Client: The target is a thioesterase from Campylobacterales.

Target sequence: MNIPHQEPIKFAKELLEVNKEFIKVKCEFSSLPTLPMLFEAAAQSSAGFSQEKEAKIGFLVSVKEVKLNKEPDTLEYVIKVEKNLEFGAVCEFSFNVFDLAENTNFATGVLTVMIQE

Starting minibinder: NKDGEKTTAKAQLEPVKIGDIEVSADFTLKNMTQREVIKEAVETLLWMIANLLEGGLISLKTFKKIAKKILKKYDFKSLKEFNLDPLKDIIGLN

Folding the sequences together gives this model.
């Protein structure tokens, strides 16, 4: 992923699928992720919608409607992000965190990203 | 003595304003005590403001001031109660 984040907090690694409704990104962690790490990874993954060569800096500013279905037990995930609404520099997304096989949904929620120009 | 029964617990924390930026977290999680869901929401706020610091939108001094207010408001002793290890060099946690 072409994003401005640096290790150890660059979690979004590979764009797996992109279309107008959603994106899927392979995310990798060096240790079992906590919920805030999953939220940050989902926010990083949302950058895939722009498909611009120059990465814009986005900041996670809100998380709501969080559901934890299973405690994270692996280091690699597929995060699916769907764009809900766009208000200028502020975008709302729905996210789902899956294992690599997309058989298990670990977490879901709604996040808001503020794009810095 | 904050150990209520594990149930569907809600944490709707007061939004934090930092200049023109407002950060918030609103959780309703199953199989949690009230204390546990509050801790998850506070940790999320701390990650949000830590990323603002990493991105250069706030100073370390501002980060520490806001983090201290959050810890006091929700009755936590220090940042060491949270999993902030990926961010520790950025926020100066030892």
């Amino acid at each position: 992923m072409n994003i401005p984040h640096q290790e150890p907090i660059k979690f979004a690694k590979e764009l797996l699928e992109v279309n107008k409704e959603f994106i899927k990104v392979k995310c990798e962690f060096s240790s079992l992720p906590t919920l805030p790490m999953l939220f940050e990874a989902a926010a990083q993954s949302s950058a895939g919608f722009s498909q611009e060569k120059e990465a814009k800096i986005g900041f996670l500013v809100s998380v709501k409607e969080v559901k934890l279905n299973k405690e994270p037990d692996t280091l690699e995930y597929v995060i699916k992000v769907e764009k809900n609404l766009e208000f200028g520099a502020v975008c709302e997304f729905s996210f789902n965190v899956f294992d690599l096989a997309e058989n298990t949904n670990f977490a879901t929620g709604v996040l808001t990203v503020m794009i810095q120009e | 003595n904050k150990d209520g029964e594990k149930t569907t617990a809600k944490a709707q924390l007061e939004p934090v304003k930092i200049g023109d930026i407002e950060v918030s977290a609103d959780f309703t999680l199953k199989n949690m005590t009230q204390r546990e869901v509050i801790k998850e929401a506070v940790e999320t706020l701390l990650w949000m403001i830590a990323n603002l610091l990493e991105g250069g939108l706030i100073s370390l001094k501002t980060f520490k001031k806001i983090a201290k207010k959050i810890l006091k408001k929700y009755d936590f002793k220090s940042l060491k109660e949270f999993n902030l290890d990926p961010l520790k060099d950025i926020i100066g946690l030892n």

Consultant: All the structures and changes in binding discussed here are predictions, not measurements.

Client: The first trial is V23I. Val23, on the binder's third strand, rests against target Val61. What happens?

Consultant: Predicted binding is improved, and this becomes the reference, the best design so far, on which new mutations are made. Ile23 keeps the Val61 contact. Its extra carbon probably fills the space better, while its branched shape still suits a strand.

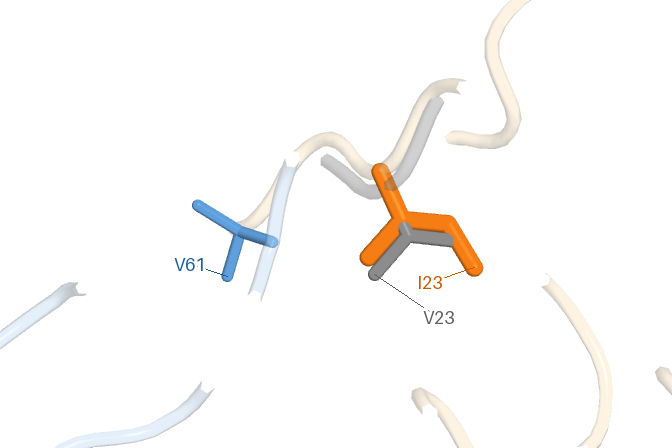
V23I beside target Val61, with the old side chain gray, the new one orange and target residues blue. Only one of the repeated predictions is pictured each time, with dashes for its possible hydrogen bonds; the text follows the consensus of the predictions, so the two can differ.

Client: What about I21V? Ile21, on the same strand, touches target Met114.

Consultant: It scores below the reference and is dropped. Val21 meets both Val61 and Met114 of the target, so the contacts don't explain the loss.

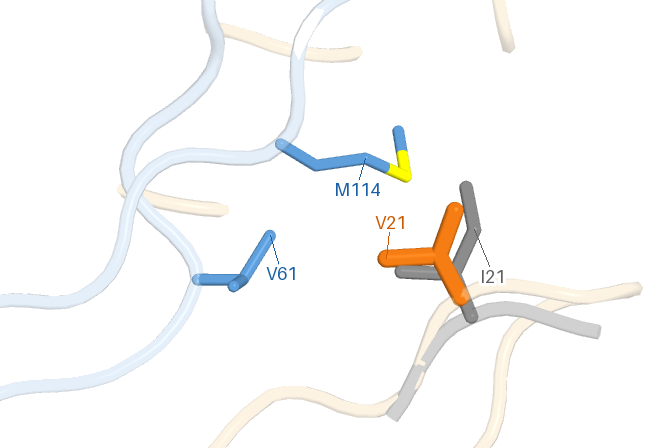
I21V with target Val61 and Met114.

Client: Next, I21V comes with N51M and E54D in the binder's first helix. Asn51 hydrogen-bonds to target Glu40, while Glu54 has no lasting contact.

Consultant: The modelled interaction gets stronger, and all three mutations enter the reference. Val21 again touches target Val61 and Met114, Met51 lies against target Ile9 and Glu40, and Asp54 just grazes that isoleucine. Since I21V alone is unfavorable, the gain plausibly comes from the helix, perhaps from methionine's nonpolar reach, but neither helix mutation is tested alone.

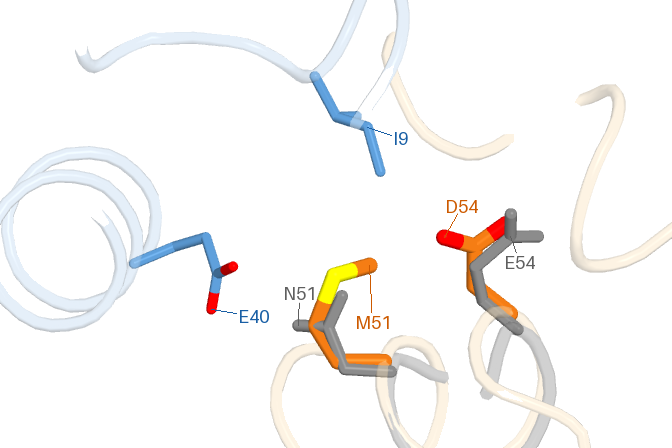
N51M and E54D with target Ile9 and Glu40.

Client: D75K reverses a charge in a binder loop, where Asp75 has no stable contact with the target.

Consultant: Predicted binding is essentially unchanged, so Asp75 stays. The lysine finds no partner either, and is probably too distant to matter.

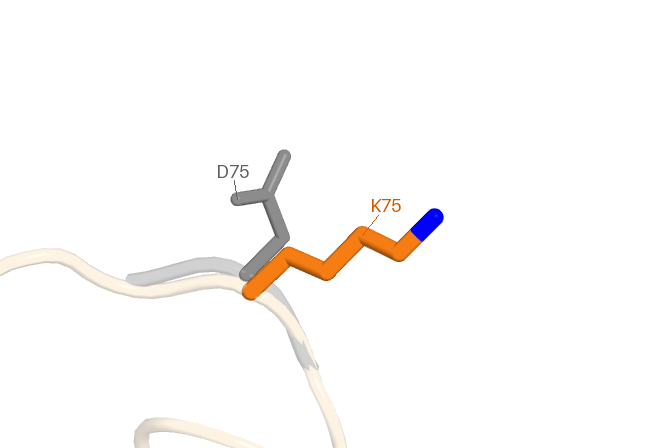
D75K, with no target residue near enough to show.

Client: And L52M? Leu52, in the first helix, leans on target Phe59.

Consultant: This scores above the reference and is carried forward. Met52 has the same partner, but its flexible, sulfur-containing chain may fit the aromatic ring better than branched leucine does.

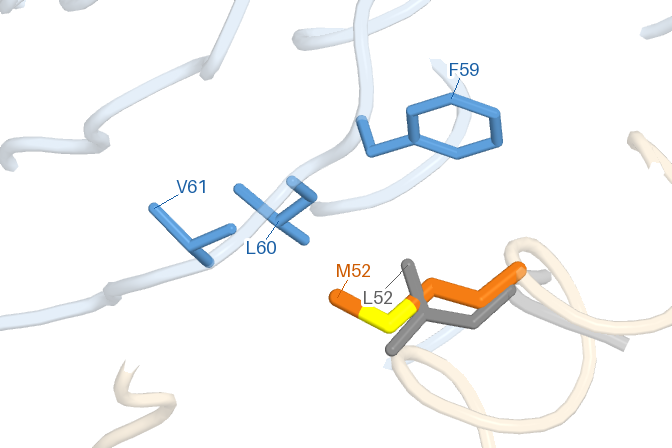
L52M with target Phe59, Leu60 and Val61.

Client: Now take D26W, F27Q and E43L. On the binder's strand, Asp26 pairs its backbone with target Val63 and touches Lys64, while Phe27 sits against target Phe39, Val63 and Val66. Helix residue Glu43 meets target Pro36.

Consultant: Predicted binding is sharply reduced, and the reference stands. The variant cannot be placed reliably on the target, so its contacts are unknown. Putting polar glutamine into a hydrophobic cluster is a plausible cause, though either other mutation could contribute.

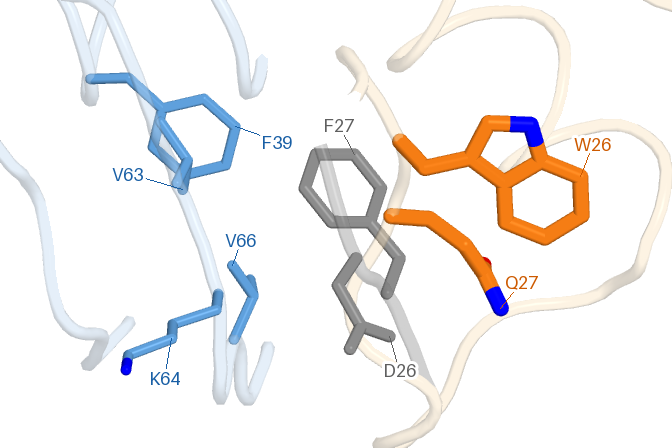
D26W and F27Q, overlaid on the earlier design's pose, with target Phe39, Val63, Lys64 and Val66.

Client: Suppose those strand positions get D26E and F27L, while M51Q replaces the methionine touching target Ile9 and Glu40?

Consultant: The variant scores about level with the reference and isn't kept. Glu26 preserves the aspartate's contacts. Leu27 holds target Phe39 and Val66 but loses Val63, Gln51 retains only target Glu40, and binder Leu29 shifts from target Val66 to Leu35. A smaller hydrophobic residue seems tolerable at 27, although opposing effects could be cancelling.

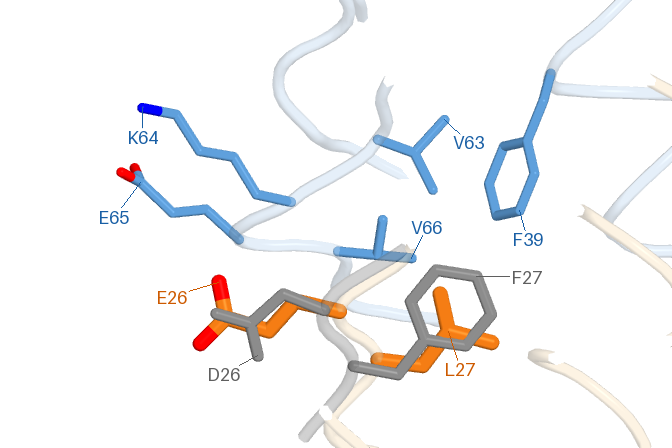
D26E and F27L with target Phe39, Val63, Lys64, Glu65 and Val66.

Client: How does M51K fare alone, at that site against target Ile9 and Glu40?

Consultant: The modelled interaction gets much weaker, so Met51 remains. Lys51 keeps both contacts and even forms a salt bridge with target Glu40. Elsewhere, binder Leu29, Glu40 and Leu87 pick up target Lys67, Leu35 and Ile9, respectively. Those gains don't explain the result. Perhaps stripping water from a charge beside target Ile9 costs more than the salt bridge repays.

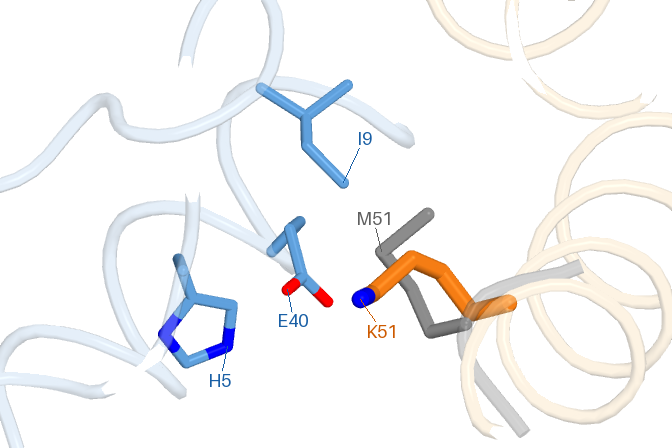
M51K with target His5, Ile9 and Glu40.

Client: E22M changes a strand residue, Glu22, that only brushes target Val61.

Consultant: There is little difference in predicted binding, and Glu22 is retained. Met22 makes the same glancing contact, suggesting that this side chain points mostly away from the target.

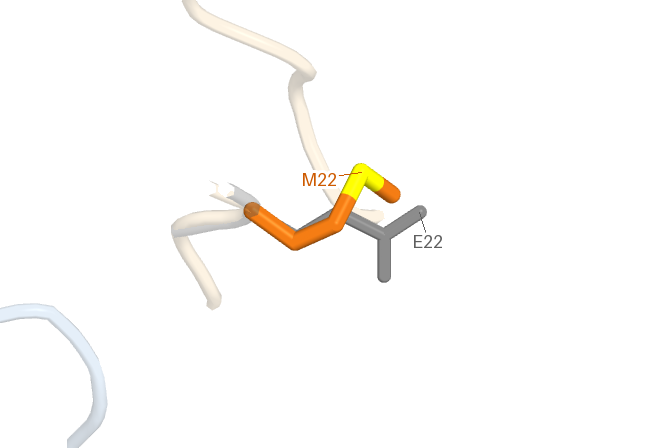
E22M, with no target residue close enough to draw.

Client: What of L29K, E43D and M48A together? Binder Leu29 touches target Val66, Glu43 touches target Pro36, and Met48, in the first helix, spans target Leu60, Val61 and Ser62.

Consultant: They score far below the reference and are discarded. Lys29 moves to target Leu68, Asp43 stays on target Pro36, and Ala48 scarcely reaches target Leu60. The gap left by methionine is a likely contributor, but this trial doesn't isolate it.

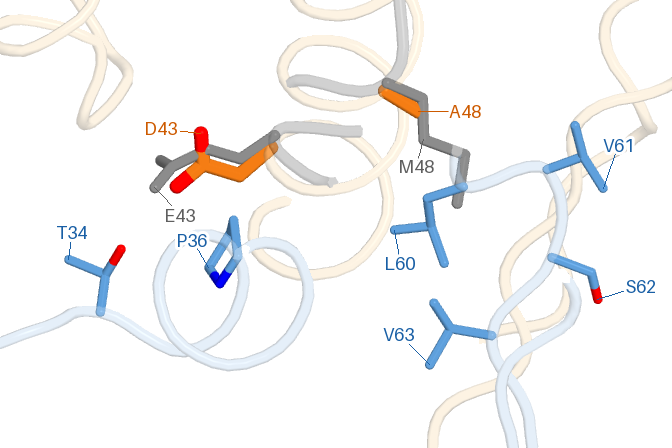
M48A and E43D with target Thr34, Pro36, Leu60, Val61, Ser62 and Val63.

Client: A25F enlarges strand residue Ala25, which lightly touches target Val63.

Consultant: Predicted binding is greatly reduced, so alanine stays. Phe25 does press on target Val63, binder Ser24 gains a backbone hydrogen bond to target Ser62, and binder Leu29 reaches target Leu35. However, binder Met48 loses target Val61. The ring may crowd the interface and displace its neighbors.

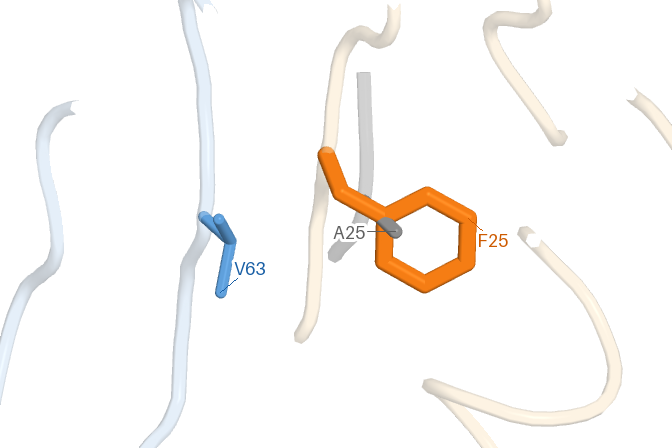
A25F beside target Val63.

Client: And I23G, where binder Ile23 rests on target Val61?

Consultant: That weakens the modelled interaction and isn't adopted. Gly23 hardly contacts Val61, and binder Val21 loses its hold there too. Isoleucine, valine and glycine rank in that order, which suggests that nonpolar bulk helps at 23. Glycine may also loosen the strand.

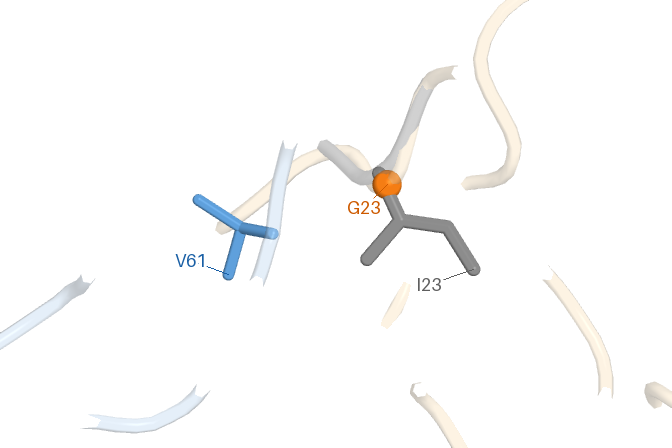
I23G beside target Val61.

Client: The next trial combines M51V, M52F and I90L. Met51 touches target Ile9 and Glu40, Met52 touches target Phe59, and Ile90, in the binder's third helix, also meets target Ile9.

Consultant: It scores well below the reference, a large loss, and is set aside. Val51 turns to target Phe59, Phe52 covers target Phe59 and Val61, and Leu90 moves to target Ile3. Binder Met48 loses target Ser62, while binder Leu29 gains target Lys67. Withdrawing from target Ile9 may be the main cost, though the mutations can't be separated.

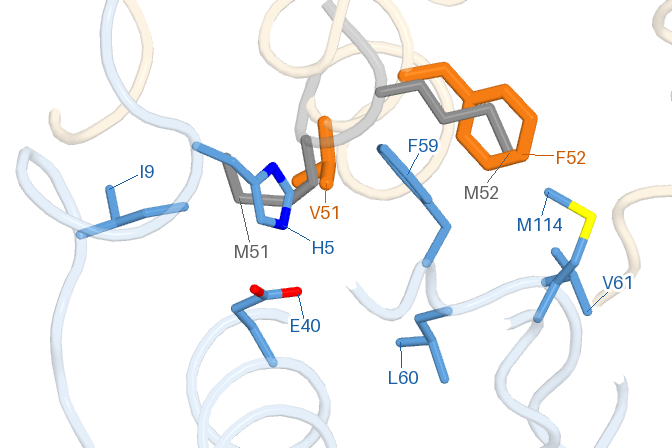
M51V and M52F with target His5, Ile9, Glu40, Phe59, Leu60, Val61 and Met114.

Client: A11S lies in the binder's first strand, where Ala11 has no persistent target contact.

Consultant: Predicted binding is about the same, and the reference keeps alanine. Ser11 also stays off the target. Binder Val21 and Asp26 stop touching target Val61 and Lys64, respectively, apparently at little cost.

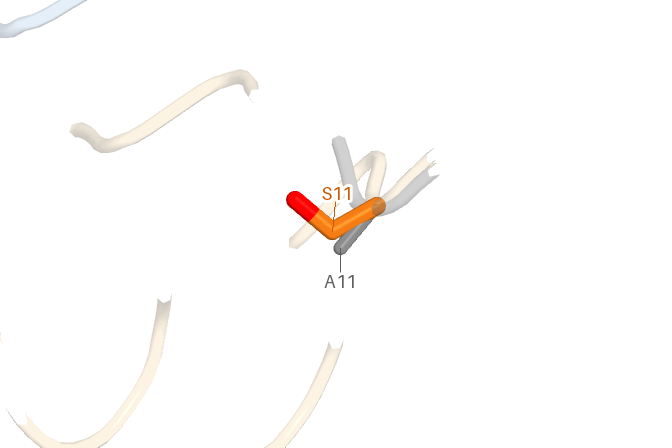
A11S, with no target residue within drawing range.

Client: What does E22F do, putting a ring where binder Glu22 skims target Val61?

Consultant: It roughly ties with the reference and is not taken up. Like methionine, Phe22 only skims Val61, so a hydrophobic side chain seems to add nothing here.

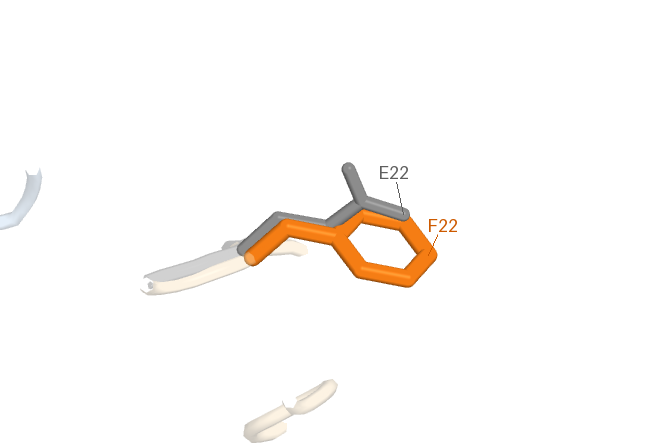
E22F, with no target residue near enough to appear.

Client: Consider D26N, T44M and L57T. Asp26 contacts target Val63 and Lys64, Thr44 in the first helix sits against target Phe39, and loop residue Leu57 lies on target Phe59 and Gln116.

Consultant: The modelled interaction gets far weaker, and none is kept. Asn26 preserves the aspartate's contacts, and Met44 reaches target Pro36, Phe39, Leu60 and Val63. Thr57 trades its packing for a hydrogen bond to target Gln116, while binder Leu29 swaps target Val66 for Leu35. Crowding at 44 or lost cover over target Phe59 could each be responsible.

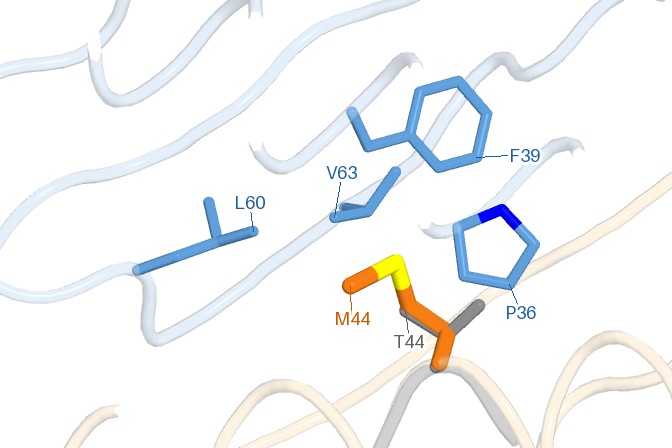
T44M with target Pro36, Phe39, Leu60 and Val63.

Client: And T44R alone, replacing that threonine against target Phe39?

Consultant: Predicted binding is reduced by a wide margin, so Thr44 stays. Arg44 contacts target Pro36, Phe39, Glu40 and Val63, with a hydrogen bond to the proline's backbone and a salt bridge to the glutamate. Both long replacements gain contacts in designs that fare badly, suggesting limited room. Burying arginine's charge may add to the cost.

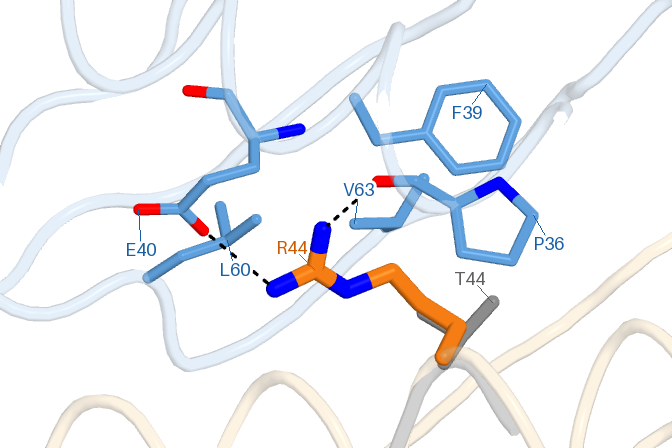
T44R with target Pro36, Phe39, Glu40, Leu60 and Val63.

Client: L87A shortens Leu87, in the binder's third helix, which makes only faint contact with target Ile9.

Consultant: It scores far below the reference and is rejected. Ala87 has no lasting target contact, while binder Asp26 gains a backbone hydrogen bond with target Glu65 and binder Leu29 reaches target Lys67. These contacts don't account for so large a drop. Leucine may instead support the binder's own fold.

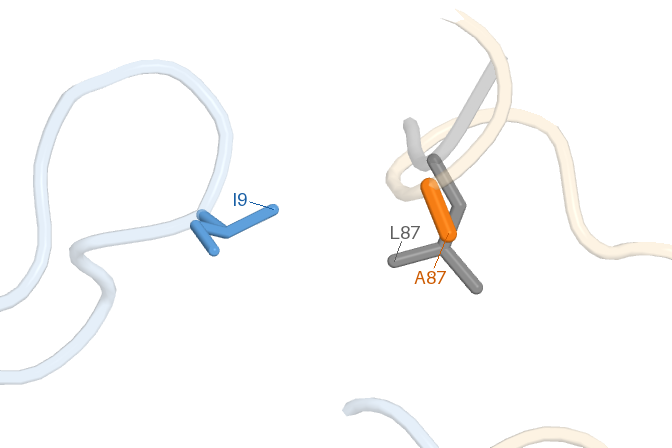
L87A beside target Ile9.

Client: Which design comes out best overall?

Consultant: The one carrying I21V, V23I, N51M, L52M and E54D. It scores far above the start, and its interface is predicted with confidence.

Final sequence: NKDGEKTTAKAQLEPVKIGDVEISADFTLKNMTQREVIKEAVETLLWMIAMMLDGGLISLKTFKKIAKKILKKYDFKSLKEFNLDPLKDIIGLN

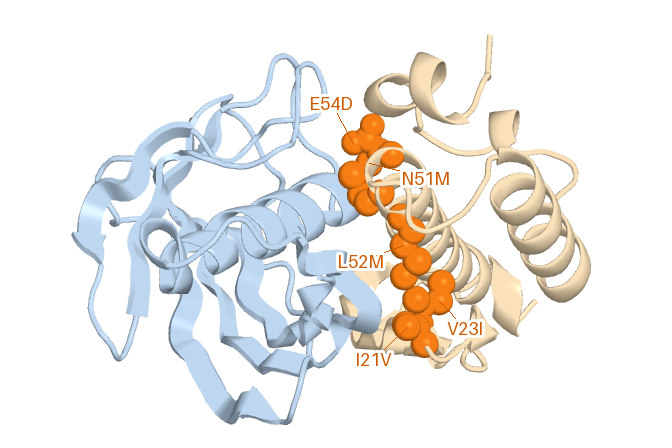
The final complex, with the target pale blue, the binder pale orange and side chains that differ from the start as orange spheres.

Client: So what does this target want from a binder?

Consultant: The predictions favor a strand whose backbone pairs with target Val61 and Val63 through binder Ser24 and Asp26, flanked by hydrophobic side chains. Ile23 suits target Val61, residue 21 covers target Met114, and Phe27, or possibly leucine, meets target Phe39 and Val66.

On the binder's helix, they favor compact Thr44 against target Phe39, an uncharged residue such as Met51 by target Ile9 and Glu40, and flexible Met52 on target Phe59. Binder Met48 and Leu57 look worth keeping, though they change only in combinations, and Leu87 matters despite its faint contact. Binder Trp47, never varied, spans target Ile9, Phe11, Pro36, Met37 and Glu40.

The mutations tried at binder positions 11, 22 and 75 make little predicted difference. The predictions disfavor glycine at 23, a bulky ring at 25, long side chains at 44, lysine at 51 and alanine at 87. In particular, neither salt bridge to target Glu40 comes with better predicted binding, so fit appears to count for more than added contacts.